User: The target is an S24 family peptidase from an unclassified Rickettsia.

Target sequence: MIVDKSLPPTNNKIVIAVINNEFTVKRLKFINDEAYLMPENKDFPPTKIENGTYIWGVVTSVIQQF

Starting binder: MSRMRIRSVEIAPYRDDNGERGYVALVDARVTLPRPGRPGDYRETEKVFVYLIDEPRLSRREIRRYKRLGRRLARRSFRELARLYEQ

The predicted pose of the binder on its target:
Amino acid sequence: MIVDKSLPPTNNKIVIAVINNEFTVKRLKFINDEAYLMPENKDFPPTKIENGTYIWGVVTSVIQQF
Amino acid sequence: MSRMRIRSVEIAPYRDDNGERGYVALVDARVTLPRPGRPGDYRETEKVFVYLIDEPRLSRREIRRYKRLGRRLARRSFRELARLYEQ
Repeated sequence: MIVDKSLPPTNNKIVIAVINNEFTVKRLKFINDEAYLMPENKDFPPTKIENGTYIWGVVTSVIQQF
Repeated sequence: MSRMRIRSVEIAPYRDDNGERGYVALVDARVTLPRPGRPGDYRETEKVFVYLIDEPRLSRREIRRYKRLGRRLARRSFRELARLYEQ
């Protein structure tokens, strides 16, 4: 993945976020002007972006990795 | 002309959407690439090359090894990216 930290995080972007000091990949959604991190696995709840959770950068490209 | 300068490499904890533990290699670099659709017009930006490491635990020796691998992979990824931008 290639991340551009200068890009503004907008609705439906794939982002790298930090949740409880752990990196993760989520889709960003705005619901009633509140930002949420949406998991691909529906068994996990969405995470509201607030204390302890933040967007680290916007994914701009996916190149195959190890 | 397209070029890259690696600024740092970090190995950090990661958790996937299934709750499984791993790590990420974060290769922070300054990259110079032509603007899309504007050949010869180069811009420098900061990009982070991110590689997932499917290991639940890493030793200090393994962390050093993944840092070296991350640098090598970032240079390879940049060559691919630069080739696409220069078309």

Expert: All structures and binding effects here come from computation, not measurement.

User: How do the binder edits Arg15Lys, Asp17Tyr and Lys47Arg rate as a first step?

Expert: Harmful, most likely, so the starting binder remains the working design. Arg15 in the first strand, Asp17 in a loop and Lys47 in the third strand form salt bridges with target Glu22, Lys26 and Asp4, respectively. Tyrosine cannot replace Asp17's charge, but the variant has no reliable modelled placement, so the cause is uncertain.

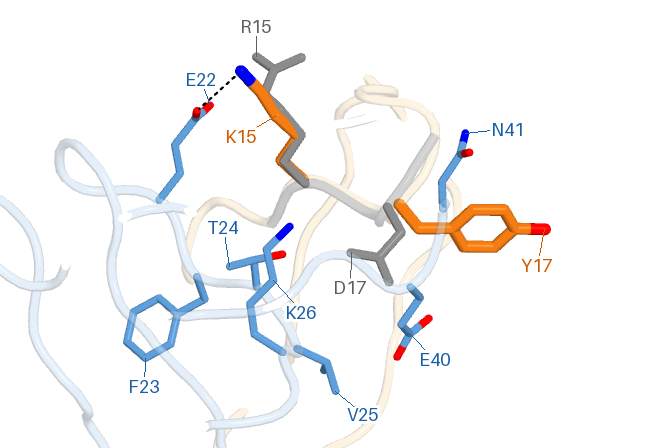
Asp17Tyr and Arg15Lys near target Glu22, Lys26 and Glu40, with old side chains gray, new ones orange and target residues blue. The close-ups each come from a single predicted structure, whose polar contacts are dashed; only those that persist from model to model count as bonds in the text.

User: Would Tyr14Ala with Lys47Leu change binding?

Expert: Yes, it is predicted to be stronger, and both edits enter the working design. Ala14 keeps only target Phe23 from tyrosine's contacts with Phe23, Thr24 and Val25. Leu47 gives up the salt bridge but rests against target Ile2 and Asp4, and may suit the nonpolar Ile2 better.

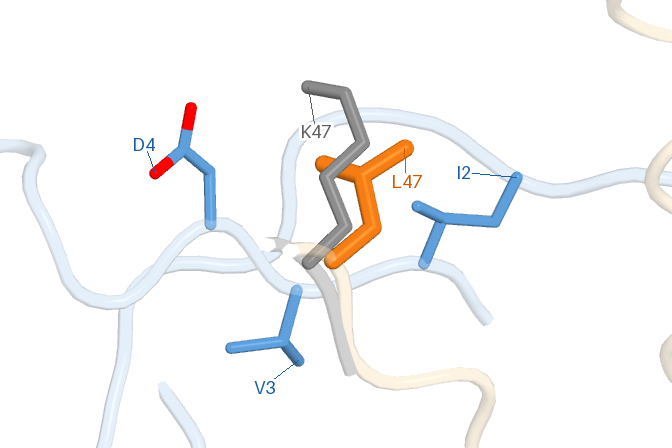
Lys47Leu beside target Ile2, Val3 and Asp4.

User: What do Asp16Lys and Leu26Pro do to affinity?

Expert: They reduce predicted affinity and are dropped. Position 16 has no lasting target contact either way. Leu26, in the second strand, lies against target Phe23 and Trp56, while proline reaches only Trp56. Lacking a backbone NH, proline may also disturb the strand.

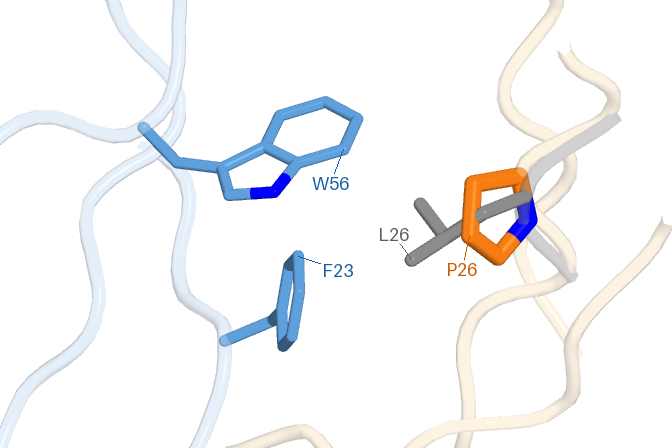
Leu26Pro beside target Phe23 and Trp56.

User: Do Leu73Gln and Leu81Phe undermine the working design?

Expert: No, the variant keeps pace in the predictions, though it is not adopted. In the binder's helix, Gln73 picks up target Phe66, and Phe81 adds target Ile2 and Ser61 to leucine's contact with Ile63. The extra contact brings no evident benefit.

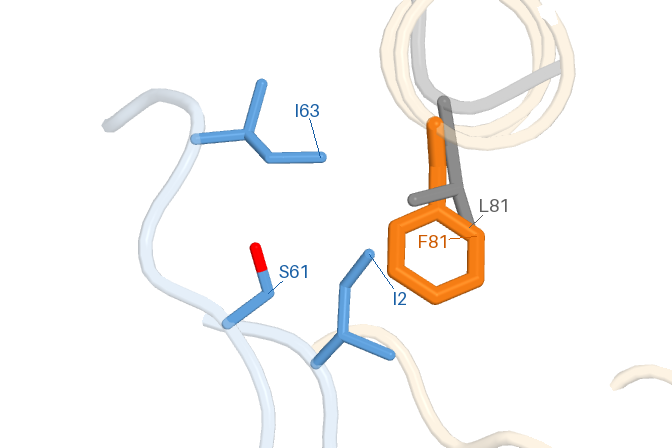
Leu81Phe among target Ile2, Ser61 and Ile63.

User: How would you rate Glu46Gln, Val50Asp, Leu52Ala and Leu81Val?

Expert: Probably harmful, so they are discarded. In the working design's third strand, Val50 sits against target Met1 and Ile16, and Leu52 against Met1. A charge in this greasy patch is a plausible cost, as are the smaller side chains, but the variant's position on the target is unresolved.

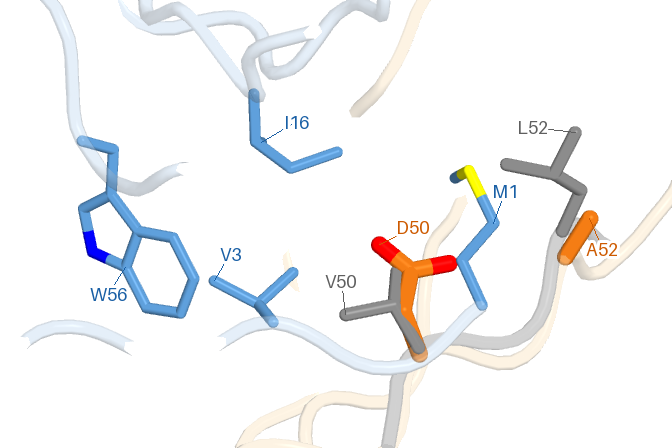
Val50Asp and Leu52Ala near target Met1, Val3, Ile16 and Trp56.

User: Would the binder hold any differently with Leu26Val and Leu81Glu?

Expert: Yes, more weakly by prediction, and neither is kept. Like proline, the shorter Val26 retains target Trp56 but loses Phe23. Glu81 trades target Ile63 for Ile2 and a hydrogen bond to Ser61, bringing a charge to a partly nonpolar spot.

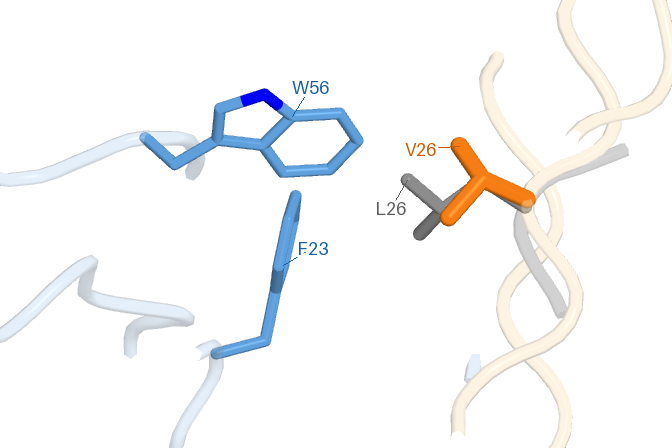
Leu26Val beside target Phe23 and Trp56.

User: What happens to affinity with Leu73Met and Arg76Lys?

Expert: The computed affinity stays about the same, and the working design stands. Both are conservative helix edits. Position 73 makes no consistent target contact before or after, and Lys76 loses only a glancing touch on target Phe66.

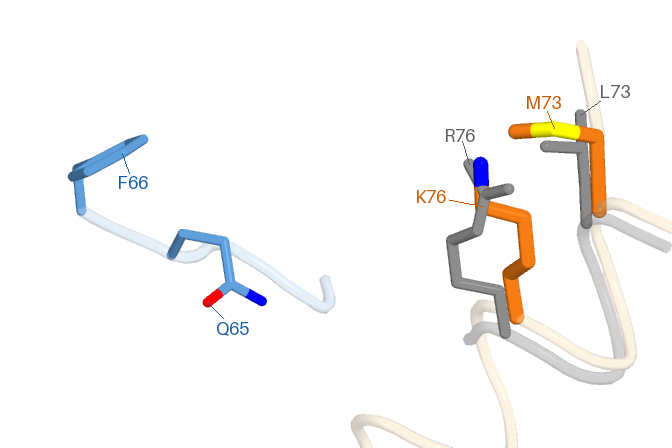
Leu73Met and Arg76Lys near target Gln65 and Phe66.

User: Does the step to Leu52Phe and Asp54His set the design back?

Expert: No, it improves predicted binding, and both edits carry forward. The contacts do not explain why. Phe52 loses leucine's contact with target Met1, loop position 54 stays clear of the target, and binder Asp17 loses its salt bridge to target Lys26.

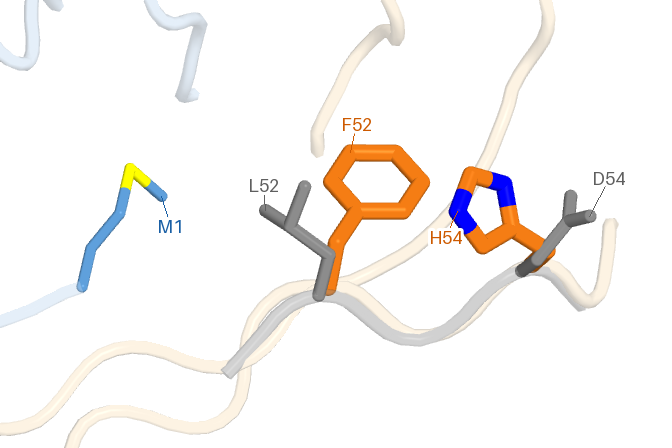
Leu52Phe and Asp54His with target Met1.

User: What is your rating of Leu26Ala, Leu47Arg and Tyr85His?

Expert: Most likely harmful, so they are left out. Arg47 restores a salt bridge to target Asp4, but Ala26 loses target Phe23 and only skims Trp56. His85 gives up a faint touch on target Gln65. Shortening Leu26 again looks costly.

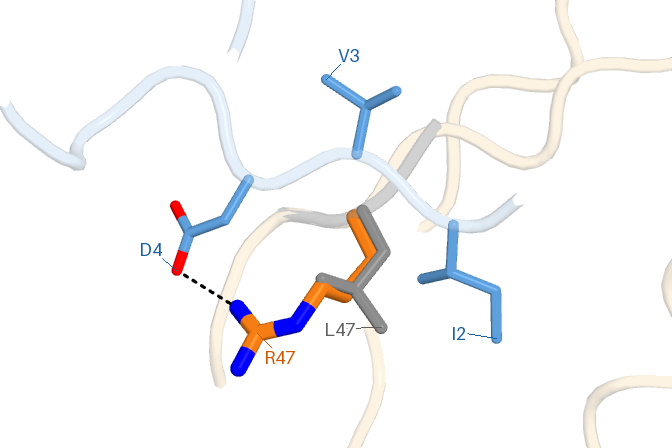
Leu47Arg beside target Ile2, Val3 and Asp4.

User: Would Pro13Phe, Asn18Ile, Val24Ala and Thr45Asp alter binding?

Expert: Yes, the prediction is far weaker binding, and all are rejected. In the working design, Pro13's backbone hydrogen-bonds to target Phe23, Val24 presses against that residue, and Asn18 hydrogen-bonds to target Asn41. Asp45 could also repel nearby target Asp4. With no dependable model of the new complex, these are only suspects.

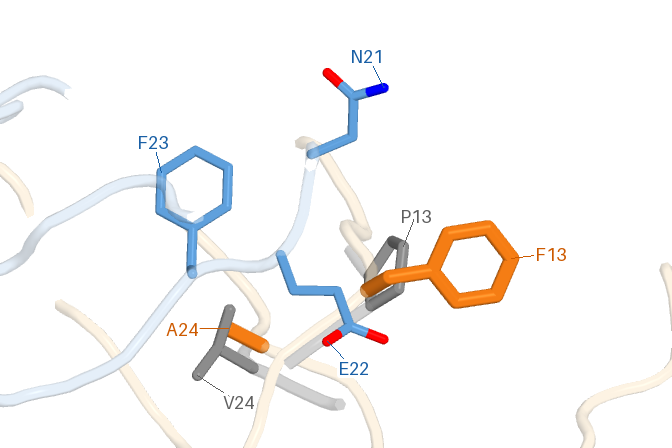
Pro13Phe and Val24Ala near target Asn21, Glu22 and Phe23.

User: How do Ala12Gly and Tyr85Arg affect affinity?

Expert: They leave predicted affinity about where it is and are not taken up. Gly12 loosens the first strand's contact with target Phe23, while position 85 shifts from brushing target Gln65 to brushing Ser61. Neither original side chain seems essential.

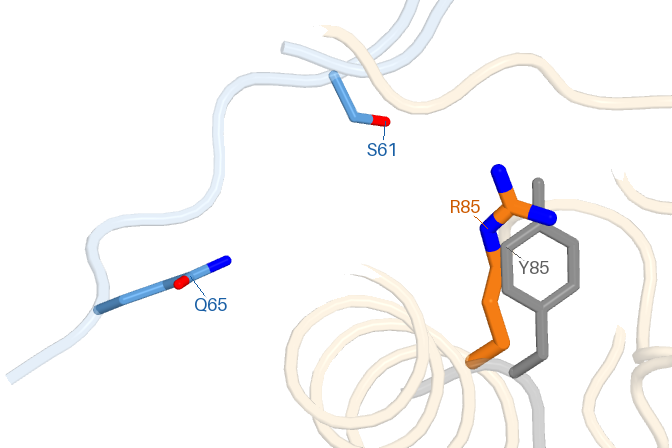
Tyr85Arg near target Ser61 and Gln65.

User: Do Ala14Arg, Arg15Met and Leu47Val undercut what the design does well?

Expert: Yes, severely in the predictions, so none stays. Met15 keeps the backbone hydrogen bonds to target Phe23 and Thr24 but cannot form the Glu22 salt bridge. Val47 only grazes target Ile2, and Arg14 adds no partner beyond Phe23. Lost charge pairing and looser packing may both contribute.

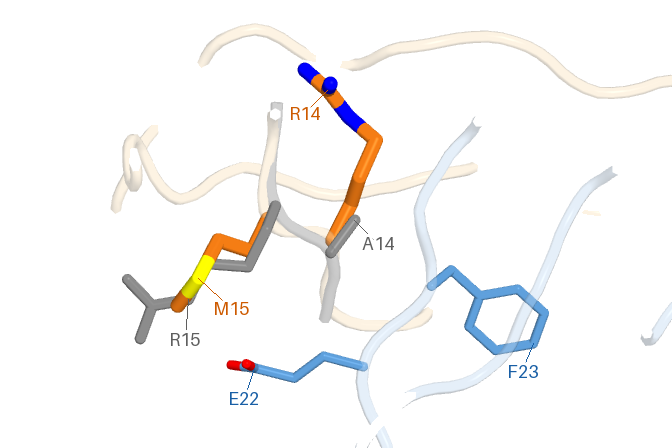
Arg15Met and Ala14Arg beside target Glu22 and Phe23.

User: How do Leu26Arg, Glu46Asp, Leu47Phe and Gln87Trp rate?

Expert: Very harmful, most likely, and they are set aside. Arg26 puts a charge where leucine meets target Phe23 and Trp56, and Phe47 adds bulk where leucine meets target Ile2. Glu46 and Gln87 have little or no contact to lose. The variant cannot be placed reliably, so blame stays unassigned.

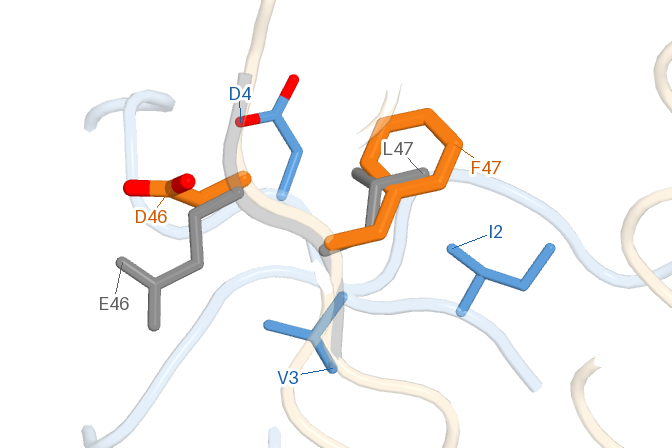
Leu47Phe and Glu46Asp near target Ile2, Val3 and Asp4.

User: Would Arg15Glu, Gly19Lys, Val50Tyr and Leu84Asn make a difference to binding?

Expert: Yes, modelled binding is weaker, and the working design is unchanged. Tyr50 extends to target Phe23 and Val25, Lys19 meets target Phe44, and Asn84 meets target Gln64. However, Glu15 replaces the salt bridge to target Glu22 with like charges side by side. That may outweigh the additions, even though binder Arg21 now pairs with Glu22.

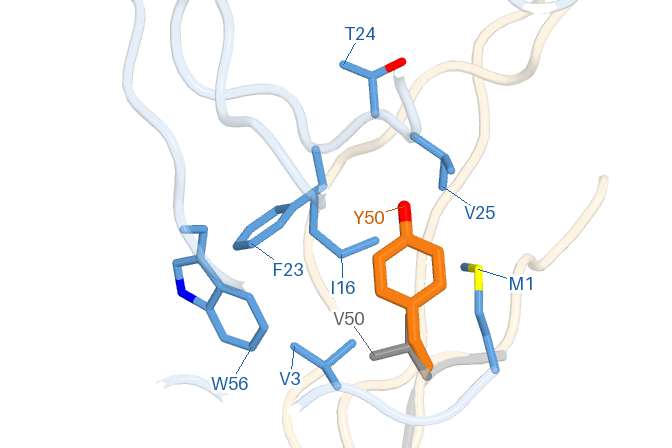
Val50Tyr among target Met1, Ile16, Phe23 and Val25.

User: What do Ala12Asp and Asn18Gln do to affinity?

Expert: They are expected to lower it and are not retained. Asp12 still touches target Phe23, but sets a negative charge against the aromatic residue. In the loop, the longer Gln18 loses the hydrogen bond to target Asn41. Either could be responsible.

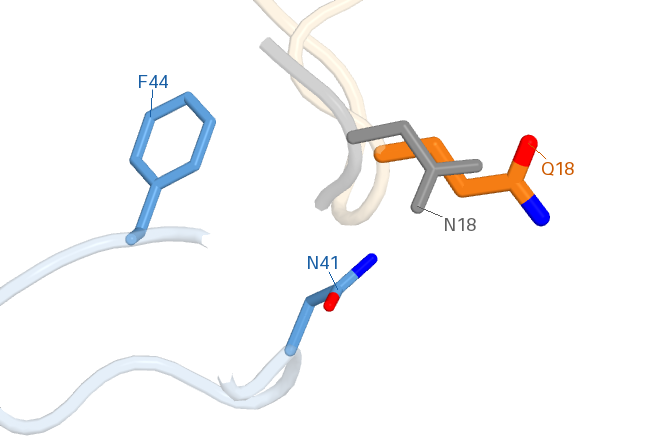
Asn18Gln near target Asn41 and Phe44.

User: Do Ala14Arg, Phe49Leu, Glu80Lys and Tyr85Gln undermine the design?

Expert: Yes, predicted binding falls sharply, so they are dropped. Leu49 hardly reaches target Ile2, which the phenylalanine covers, and binder Val50 loses target Ile16. Arg14 again meets only target Phe23, while Lys80 and Gln85 make no lasting contact. Looser packing along the third strand is a plausible cause.

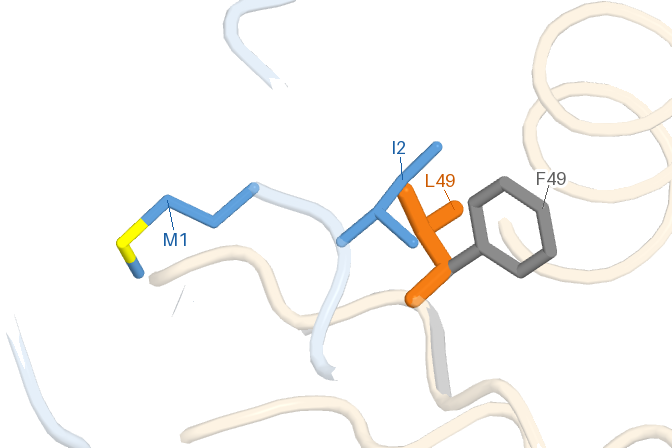
Phe49Leu beside target Met1 and Ile2.

User: How would you rate Asp28Phe, Thr45Lys and Glu46Asp?

Expert: Beneficial, most likely, and all join the working design. In the second strand, Phe28 reaches target Trp56, which aspartate does not engage. In the third, Lys45 turns a faint touch on target Asp4 into a salt bridge, while position 46 stays marginal. Both the aromatic contact and the charge pair could help.

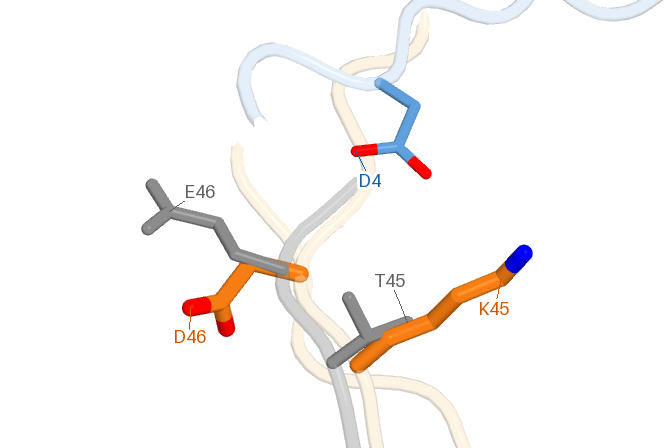
Glu46Asp and Thr45Lys near target Asp4.

User: Would Ala14Gly, Gly22Ala, Asp46Glu and Leu81Tyr change how it binds?

Expert: Yes, it is predicted to bind more strongly, and all are kept. Leu81 here touches only target Ile2, whereas Tyr81 also covers Ser61 and Ile63 and hydrogen-bonds to Thr60. That bond, unavailable to the earlier phenylalanine, may matter. Gly14 and Glu46 only skim the target and Ala22 stays clear, but binder Phe52 now meets target Met1 and Phe23, so the credit may be shared.

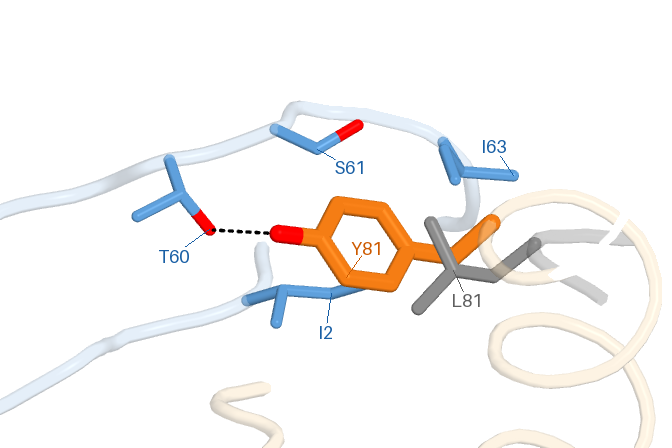
Leu81Tyr among target Ile2, Thr60, Ser61 and Ile63.

User: What is the effect on affinity of Asn18Asp, Thr32Val, Phe52Ala and Tyr81Leu?

Expert: A large predicted drop, so none is adopted. Ala52 abandons the ring's contacts with target Met1, Phe23, Thr24 and Val25, and Leu81 keeps only target Ile2. Asp18 preserves the hydrogen bond to target Asn41, and position 32 remains out of contact, which points toward the lost aromatics.

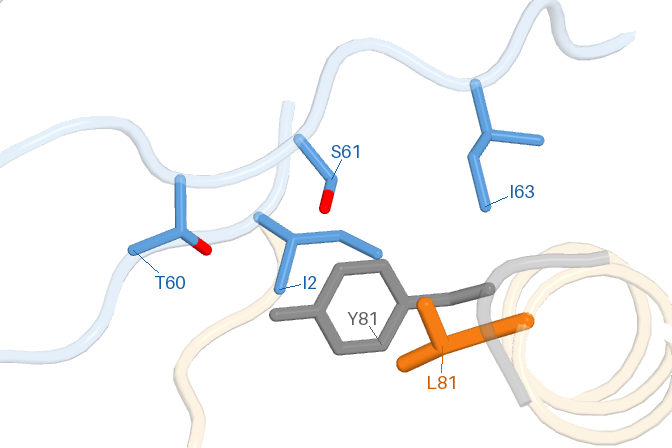
Tyr81Leu among target Ile2, Thr60, Ser61 and Ile63.

User: Which design comes out best, and what does this target want?

Expert: The best is the working design from the step that introduces Tyr81. It is predicted to bind far better than the start, with a confidently modelled interface. It carries Tyr14Gly, Gly22Ala, Asp28Phe, Thr45Lys, Lys47Leu, Leu52Phe, Asp54His and Leu81Tyr.

Final binder: MSRMRIRSVEIAPGRDDNGERAYVALVFARVTLPRPGRPGDYREKELVFVYFIHEPRLSRREIRRYKRLGRRLARRSFREYARLYEQ

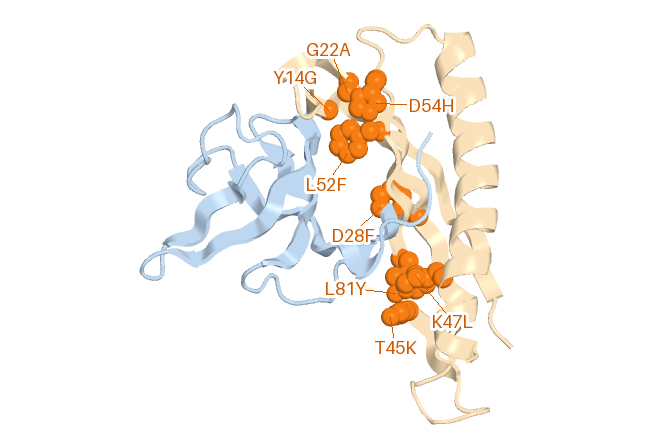
The whole final complex, with the target pale blue, the binder pale orange and side chains that differ from the start as orange spheres.

Because the edits come in groups, each position's role is an inference. The predictions favor a binder anchored by backbone hydrogen bonds, from Val48 and Val50 to target Val3 and Met1, and from Pro13 and Arg15 to target Phe23 and Thr24.

Around those strands, they favor nonpolar side chains with enough reach: Leu26 across target Phe23 and Trp56, Phe28 on Trp56, Leu47 and Phe49 on Ile2, and Phe52 over Met1 and Phe23. In the helix, Tyr81 offers both a ring for target Ile2 and Ile63 and a hydrogen bond to Thr60. The favored polar partners are Arg15 for target Glu22, Lys45 for Asp4 and Asn18 for Asn41, while binder position 14 does well small.

The predictions argue against shrinking binder residues 26, 47, 49 or 52, putting charges into the nonpolar contacts at 12, 26 or 50, and placing an acid opposite target Glu22.